The target is a DJ-1/PfpI family protein from Faecalibacillus intestinalis, possibly a single domain of it.

Target sequence: MMKKAAIIIASGFEEGEALTIADIIKRAHLQCDLVGFEQEVKGGHEIIVRCDHILNETLLDYDMVILPGGYGGAEAMKNNPTLISYLQQTKKW

Starting minibinder sequence: MEFLAIIEDDDGPVYVVLDPETGRKYVADSEDDIPDDAEILVIAVAPDREEAREFARAIVEAD

Predicted complex (target, then binder):
């Protein structure tokens, strides 16, 4: 069964946590995309990650959306009302 | 956080939480079950909540 997950990353995200989650998802044989507010996102430890997609409406096509913990996830929400709108729609899945 | 309140309801997210006393991760089904001093590591949102829970358990077991 093909399922896919999106991990949301924004400037200041925790690189290690996000990538560990991605690794776990891929080991479970699921698709896992990094979805950022920019094509390349710098984490809190200054590691630059190139995202698979820039956030858009295709977020609604994922089976699961993951927000890494820490401050980066909260800041992503505060700074992007479009993301909040998509997440509200996912509650209806 | 205000974002969490927006998406929390009976079918809301599943959480992976770090217990500050033991350093162990665990799964919580509601923010109400999370002590104020615990750290939320992951918020998983899925149409099928059981799939989100299975994913959260996989994160806990991977460490």
């Amino acid at each position: 069964m093909m399922k896919k997950a999106a991990i949301i990353i924004a400037s200041g995200f925790e690189e290690g946590e996000a990538l560990t989650i991605a690794d776990i998802i891929k080991r479970a044989h699921l698709q896992c995309d990094l979805v950022g507010f920019e094509q390349e996102v710098k984490g809190g430890h200054e590691i630059i990650v190139r995202c698979d997609h820039i956030l858009n409406e295709t977020l609604l096509d994922y089976d699961m959306v993951i927000l890494p913990g820490g401050y980066g996830g909260a800041e992503a929400m505060k700074n992007n009302p479009t993301l909040i709108s998509y997440l509200q729609q996912t509650k209806k899945w | 956080m205000e974002f969490l309140a927006i998406i929390e309801d009976d079918d809301g997210p599943v959480y992976v939480v770090l217990d500050p006393e033991t350093g162990r991760k665990y799964v919580a089904d509601s923010e109400d079950d999370i002590p104020d001093d615990a750290e939320i590591l992951v918020i998983a949102v899925a149409p099928d909540r059981e799939e989100a829970r299975e994913f959260a358990r996989a994160i806990v077991e991977a460490d």

Every structure and every change in binding described here is a computed prediction, and none has been confirmed by measurement.

## Candidate 1

Would changing binder Pro47 to Lys give a design predicted to engage the target better than the starting one?

Prediction: Yes, it binds better.

The starting design has no reliable placement on the target. With lysine in this loop, the binder forms a backbone hydrogen bond with target Asp63 and rests against target Asp63 and Trp93. Proline has no backbone NH to donate, while lysine supplies one, along with a positive charge that may suit the acidic neighbor. This becomes the best design so far.

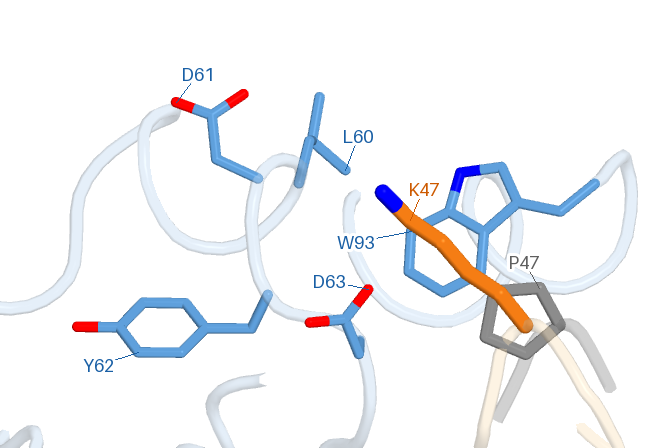
Pro47 to Lys near target Asp63 and Trp93, with the old side chain in gray, the new one in orange and target residues in blue. Throughout, dashed lines are the polar contacts of just the one model drawn; the description keeps to bonds found in a majority of the models.

## Candidate 2

What affinity change is expected from binder Phe3 to Glu?

Prediction: None to speak of.

The phenylalanine, in a loop, lies against target Leu67, Lys78 and Ile84. Glutamate only grazes target Ile84, and binder Ile7 also leaves target Leu87. Losing this much nonpolar contact might be expected to hurt, so the contacts do not explain the tie. Phe3 stays.

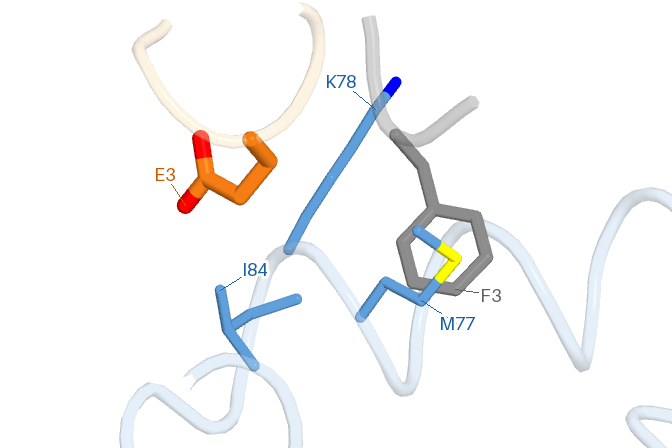
Phe3 to Glu near target Met77, Lys78 and Ile84, with the old binder laid onto the new pose.

## Candidate 3

What does binder Leu41 to Glu do to the modelled strength of the complex?

Prediction: It weakens it greatly.

Leu41, in the binder's third strand, makes a backbone hydrogen bond with target Gly69. Glutamate could in principle make the same bond, yet the binder no longer docks convincingly. The side chain therefore seems to matter, perhaps because an acid is unwelcome near target Glu17 or because leucine steadies the strand. Leu41 is kept.

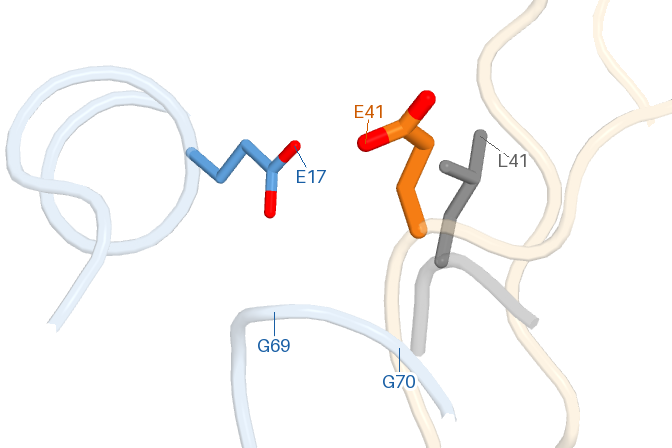
Leu41 to Glu near target Glu17, Gly69 and Gly70.

## Candidate 4

With binder Glu51 changed to Leu, is the predicted binding stronger or weaker than in the best design so far?

Prediction: Stronger.

Glu51, in the second helix, forms a salt bridge with target Lys3. Leucine gives that up and settles against target Asp63 and Met64, while binder Ile6 reaches target Ile84 and binder Val45 reaches target Trp93. Covering the methionine with a nonpolar side chain is plausibly worth more than an ion pair that must compete with water. Leu51 is carried forward.

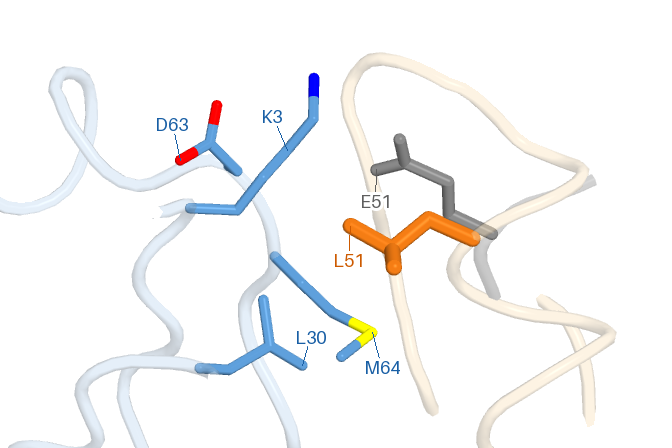
Glu51 to Leu near target Lys3, Leu30, Asp63 and Met64.

## Candidate 5

Does computed binding go up, go down or stay flat after binder Leu41 to Gln together with Lys47 to Phe?

Prediction: Down, by a wide margin.

These positions flank the binding strand, with backbone hydrogen bonds to target Gly69 and Asp63 respectively. With both changed, no dependable pose remains. Glutamine puts a polar group where glutamate already fared badly, and phenylalanine removes the charge beside target Asp63, but either could be responsible. Neither is kept.

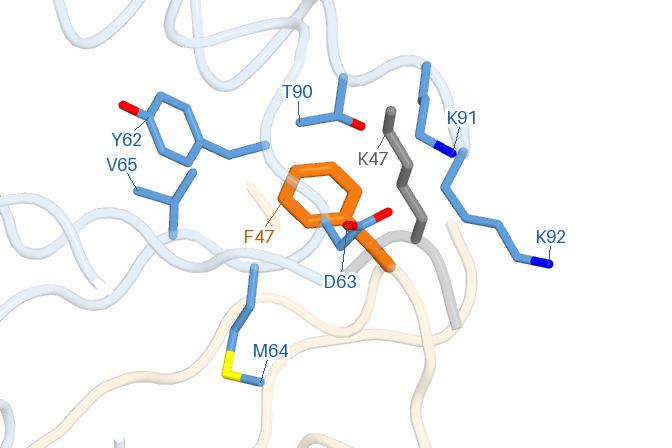
Lys47 to Phe near target Tyr62, Asp63 and Met64.

## Candidate 6

Is it true that binder Ile43 to Val plus Ala46 to Val would leave predicted binding unaffected?

Prediction: No, binding would drop sharply.

Both sit in the third strand. Ile43 meets target Leu67 through a backbone hydrogen bond and close packing, and Ala46 fits against target Met64. Although valine generally suits strands, the binder's placement becomes uncertain. A shorter side chain at 43 may leave a gap, or a larger one at 46 may crowd the methionine. Both mutations are dropped.

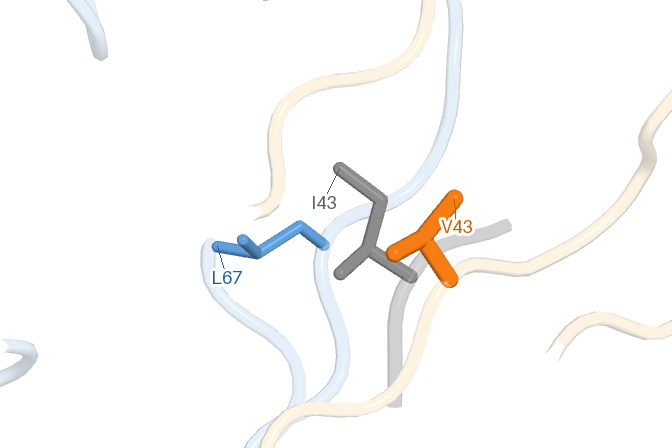
Ile43 to Val near target Leu67.

## Candidate 7

Would binder Lys47 to Leu be favored over the best design so far in the predictions?

Prediction: No, the best design so far binds much better.

Lysine's contacts with target Asp63 and Trp93 give way to a complex with no settled arrangement. Leucine has a backbone NH too, so the earlier gain probably involved more than removing proline. Lysine's charge or its long, flexible chain seems to count, which also fits the result with phenylalanine. Lys47 stays.

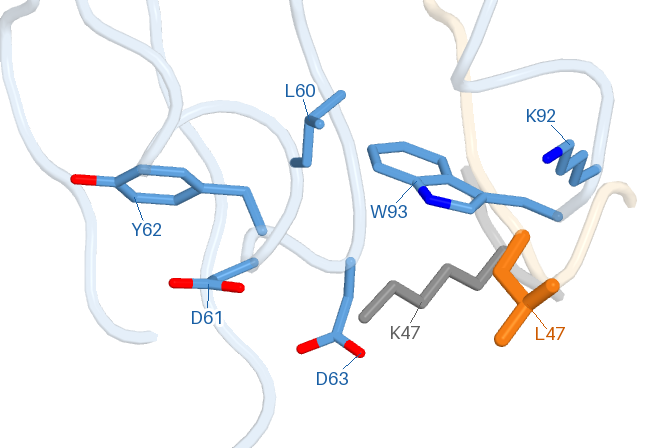
Lys47 to Leu near target Asp63 and Trp93.

## Candidate 8

How is affinity expected to change with binder Gly12 to Asn?

Prediction: It increases.

Neither residue makes lasting contact with the target from this loop. The new interaction appears elsewhere, as a hydrogen bond from binder Lys47 to the backbone of target Tyr62. Asparagine tolerates many of the turn shapes glycine adopts while being less flexible, so it may steady the loop, though the contacts cannot establish that. Asn12 joins the best design so far.

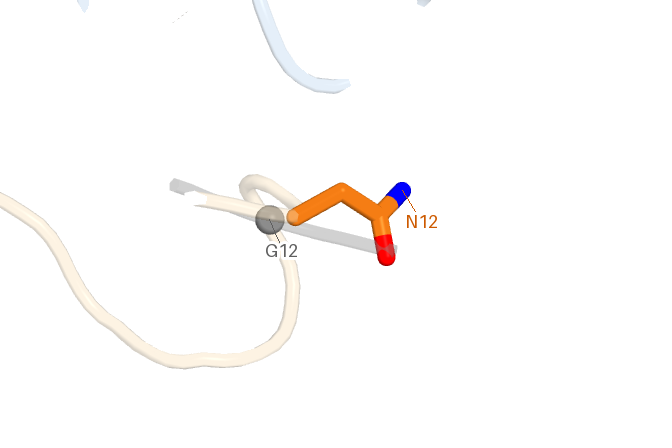
Gly12 to Asn, with no target residue close enough to be drawn.

## Candidate 9

How do binder Ile43 to Lys and Ala46 to Gly together affect the computed strength of the complex?

Prediction: They weaken it severely.

The original residues touch target Leu67 and Met64, and after the change the binder finds no trustworthy pose. Lysine brings a charge to a nonpolar spot, while glycine removes a methyl group and loosens the strand. Their effects cannot be separated, but as with the valine pair, the strand appears to need a close fit here. Neither is adopted.

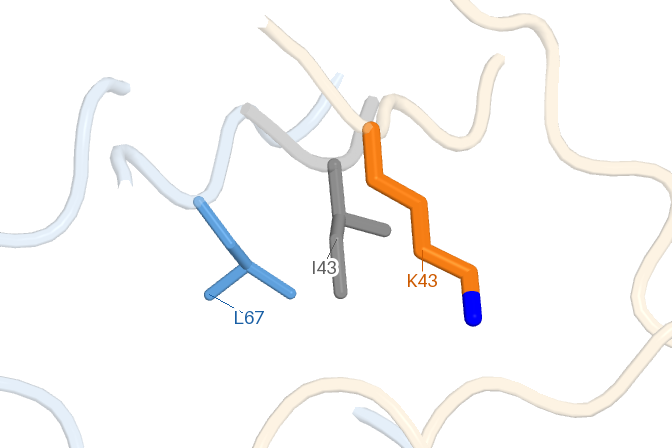
Ile43 to Lys near target Leu67.

## Candidate 10

Is a design with binder Leu51 to Phe and Ala62 to Glu modelled as a stronger or weaker binder?

Prediction: Neither, it is about on par with the best design so far.

Both are in the second helix. Phenylalanine keeps leucine's contacts with target Leu30, Asp63 and Met64 and adds target Lys3. Glutamate leans on target Ile24, which alanine only brushed, and binder Glu2 gains a salt bridge with target Lys78. The added contact brings no net benefit, possibly because a charge beside isoleucine has a cost. Leu51 and Ala62 remain.

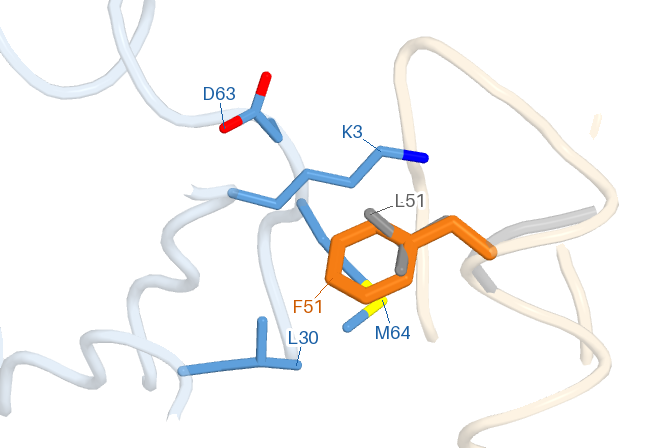
Leu51 to Phe near target Lys3, Leu30, Asp63 and Met64.

## Candidate 11

Up, down or flat: where does predicted binding go after binder Val45 to Tyr?

Prediction: Flat.

This strand position keeps its backbone hydrogen bond with target Val65. Valine touches target Thr90 and Trp93, whereas tyrosine keeps the threonine and trades the tryptophan for target Leu67 and Leu87. Binder Leu51 also slips off target Asp63. In this design the gains and losses appear to cancel, and Val45 stays.

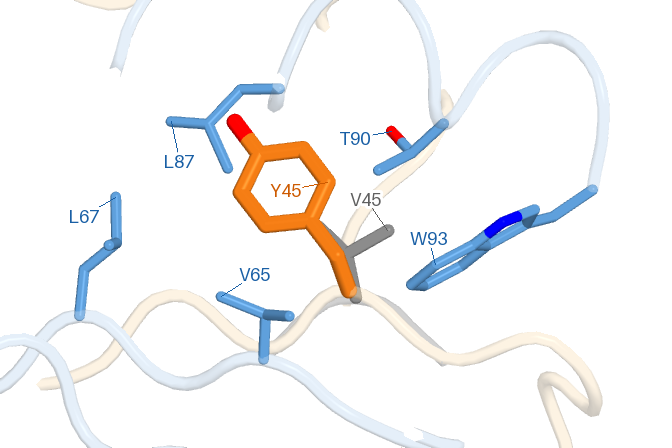
Val45 to Tyr near target Val65, Leu67, Leu87, Thr90 and Trp93.

## Candidate 12

Would computed binding be unchanged by binder Asp48 to Lys combined with Leu51 to His?

Prediction: No, it would fall steeply.

Loop position 48 has no persistent target contact with either residue. Histidine at 51 gives up leucine's hold on target Leu30, Asp63 and Met64, only skimming target Met1 and Met64. Binder Lys47 loses a hydrogen bond to the backbone of target Leu60, and binder Glu2 comes near the like charge of target Glu75. Lost nonpolar packing is a plausible cause, although the charge reversal at 48 may contribute. Both are discarded.

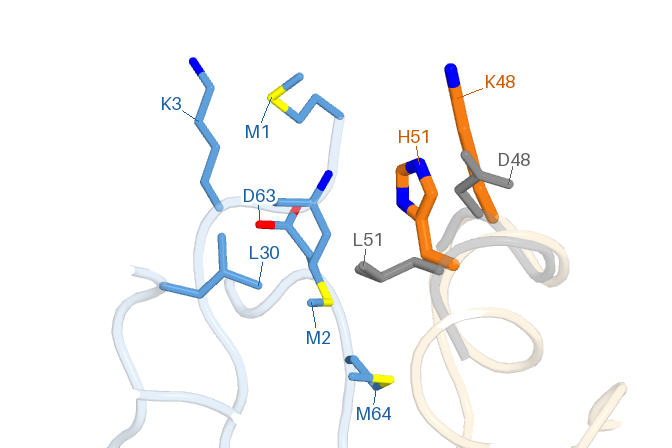
Leu51 to His and Asp48 to Lys, with target Met1, Leu30, Asp63 and Met64.

## Candidate 13

Do the predictions prefer binder Ala44 to Gly plus Ala52 to Gly over the best design so far?

Prediction: No, the best design so far binds far better.

Before and after, strand position 44 lightly touches target Met64, Val65 and Ile66, and helix position 52 lightly touches target Met64. Elsewhere, binder Lys47 gains a salt bridge with target Asp63, while binder Val45 loses target Trp93. These shifts hardly explain so large a loss. Glycine tends to destabilize both strands and helices, so the binder's own fold may suffer. The alanines stay.

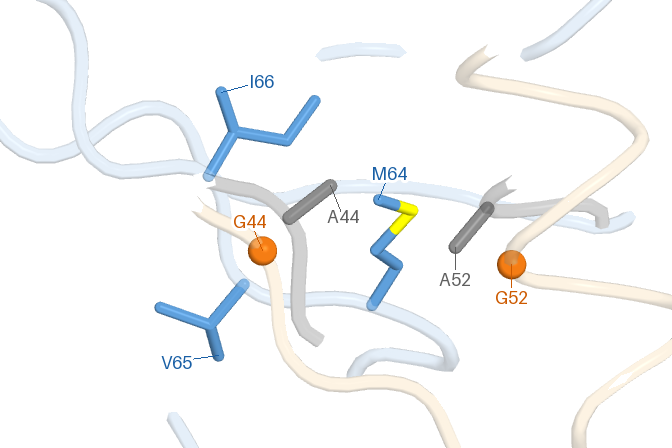
Ala44 to Gly and Ala52 to Gly near target Met64, Val65 and Ile66.

## Candidate 14

What is the expected affinity change for binder Asp9 to Ala together with Asp10 to Ala?

Prediction: A large increase.

Asp9, at the end of the first helix, has no stable target contact, and Asp10, in the following loop, rests on target Lys91. Now Ala9 nestles against target Leu87 and Gln88, and both alanines hydrogen bond to target Lys91 through their backbones. Binder Ile6 shifts from target Ile84 to target Leu67 and Leu87, where binder Ile7 loses contact. Small, uncharged side chains probably let this segment approach more closely, though the credit belongs to the pair. Both are carried forward.

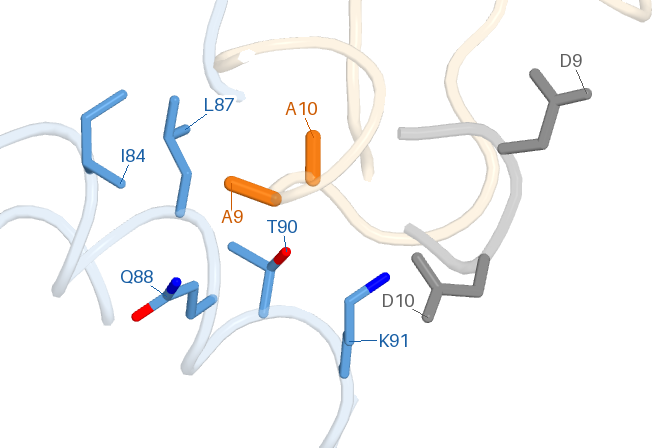
Asp9 to Ala and Asp10 to Ala near target Leu87, Gln88 and Lys91, with the old binder laid onto the new pose.

## Candidate 15

What do binder Ala5 to Glu and Val45 to Tyr do to the predicted strength of the complex?

Prediction: They weaken it.

In the first helix, Ala5 grazes target Lys78 and Ile84, and glutamate grazes only the lysine, with no salt bridge. Tyr45 again reaches target Leu67 and Leu87, giving up valine's packing with target Val65 and Trp93. Binder Ile6 loses target Leu87, and the backbones of binder Glu8 and Ala9 lose their bonds to target Lys91. The first helix seems displaced, though this pair alone cannot show by which mutation. Neither is kept.

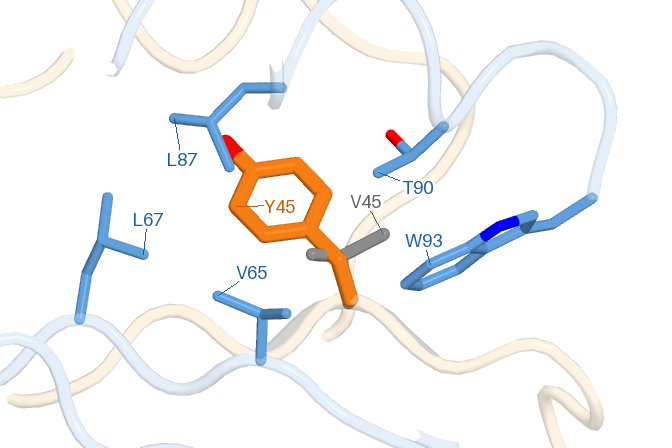
Val45 to Tyr, made alongside Ala5 to Glu, near target Leu67, Leu87 and Trp93.

## Candidate 16

Is binder Val45 to Tyr alone, in the current design, predicted to give a stronger or weaker binder?

Prediction: Much weaker.

The backbone bond to target Val65 survives, but tyrosine occupies target Leu67 and Leu87, and binder Ile6 loses both. Binder Glu8 also loses its bond to target Lys91. Why was this mutation neutral earlier? Ile6 took up those leucines when Ala9 and Ala10 came in, so the ring now probably competes for filled space. Tyrosine is thus enough to explain the previous candidate's loss, which Glu5 may even have softened. Val45 is retained.

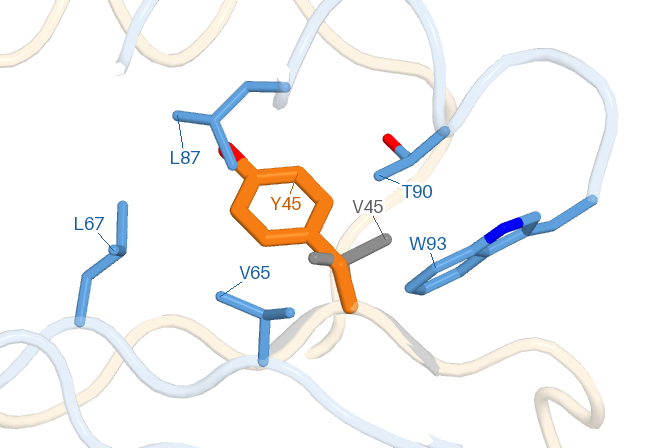
Val45 to Tyr near target Val65, Leu67, Leu87 and Trp93.

## Candidate 17

After binder Ile6 to His and Leu51 to Val, is modelled binding up, down or flat?

Prediction: Down.

Ile6 sits among target Leu67, Met77 and Leu87, whereas histidine lies against target Lys78, leaving the leucines to binder Ile7. Val51 contacts target Met2 in place of Leu30, Asp63 and Met64. The backbone bonds from binder Glu8 and Ala9 to target Lys91 also disappear. Histidine may be too polar for its patch and valine too short for its own, and either could cause the decline. Both are dropped.

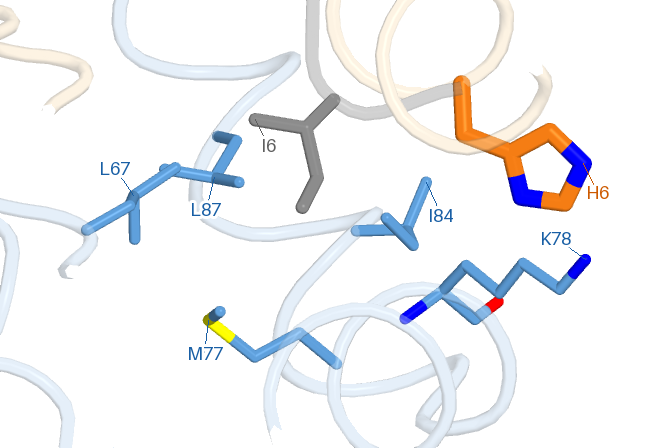
Ile6 to His near target Leu67, Met77, Lys78 and Leu87.

## Candidate 18

Is it true that binder Phe55 to Ile with Ala58 to Leu would make no difference to predicted binding?

Prediction: No, binding would rise.

Both lie along the second helix. Phe55 spans target Ile21, Ile25, Met64 and Ile66, and isoleucine keeps only Ile25 and Met64 of these. Leu58 presses against target Ile24, which alanine scarcely reached. Binder Leu51 loses target Asp63. Shifting bulk along the helix may fit this nonpolar surface more evenly, but neither mutation is tested alone. Both enter the best design so far.

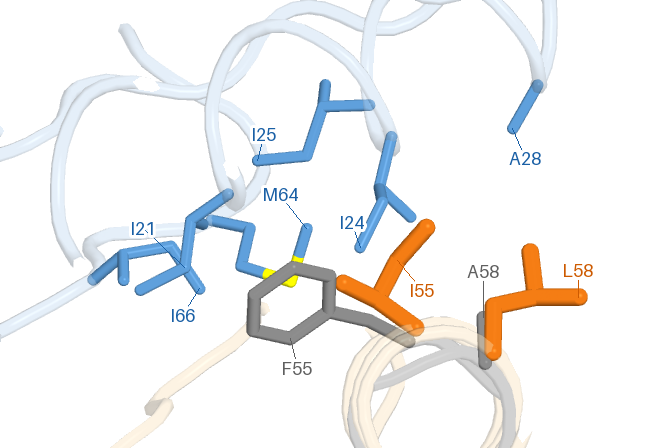
Phe55 to Ile and Ala58 to Leu near target Ile21, Ile24, Ile25 and Met64.

## Candidate 19

Would binder Asp11 to Asn be expected to engage the target better than the best design so far?

Prediction: No, neither binds better.

Both residues, in the loop after the first helix, touch target Thr90 and Lys91 and hydrogen bond to the threonine through their backbone. Asparagine adds a side-chain bond to that threonine's backbone, but binder Ala9 loses its bond to target Lys91. The exchange appears even, suggesting that the negative charge is dispensable. Asp11 stays.

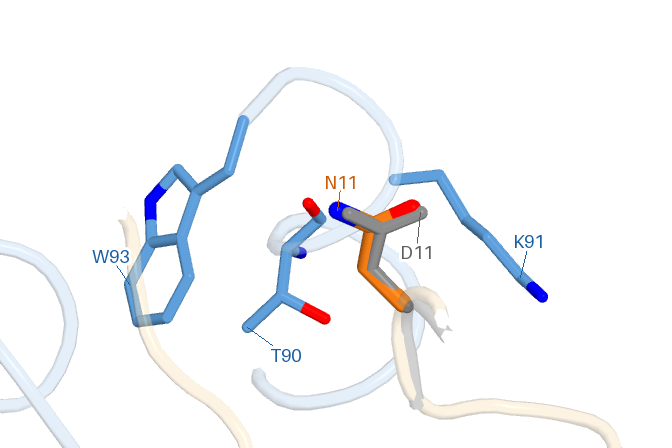
Asp11 to Asn near target Thr90, Lys91 and Trp93.

## What the predictions favor

The best design overall is candidate 18, which carries Asp9 to Ala, Asp10 to Ala, Gly12 to Asn, Pro47 to Lys, Glu51 to Leu, Phe55 to Ile and Ala58 to Leu. It is predicted to bind far better than the starting design, with a confidently modelled interface.

Final sequence: MEFLAIIEAADNPVYVVLDPETGRKYVADSEDDIPDDAEILVIAVAKDRELAREIARLIVEAD

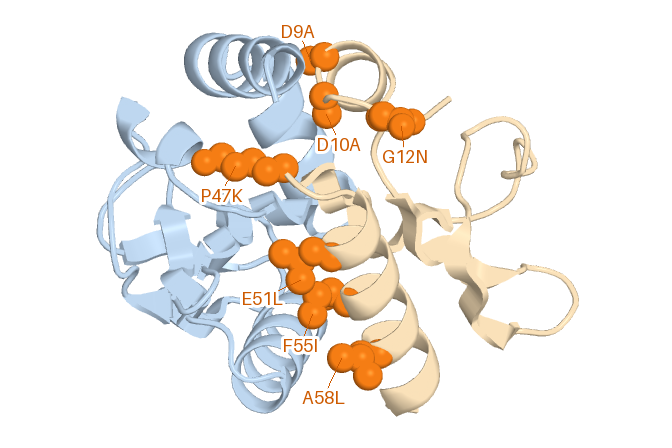
The whole final complex, with the target in pale blue, the binder in pale orange and the side chains that differ from the start as orange spheres.

The predictions favor a binder that pairs a strand with the target's own. Binder Leu41, Ile43, Val45 and Lys47 make backbone hydrogen bonds with target Gly69, Leu67, Val65 and Asp63 respectively. Side chains matter here too: leucine at 41, valine at 45, lysine at 47, and the combination of isoleucine at 43 with alanine at 46.

On one side of that strand, the predictions favor aliphatic residues at binder positions 51, 55, 58 and 59, covering target Ile21, Ile24, Ile25, Leu30 and Met64. On the other, they favor binder Ile6 against target Leu67, Met77 and Leu87, with small residues at 9 and 10 whose backbones can reach target Lys91. Asparagine is preferred to glycine at 12, while positions 3 and 11 tolerated the changes tried.

The changes to avoid, by these predictions, are an acid at binder position 41, proline or leucine at 47, and tyrosine at 45 once Ile6 fills the neighboring patch. Glycines in the strand and second helix, and histidine at the nonpolar anchors, are also suspect, although those were tested only in pairs.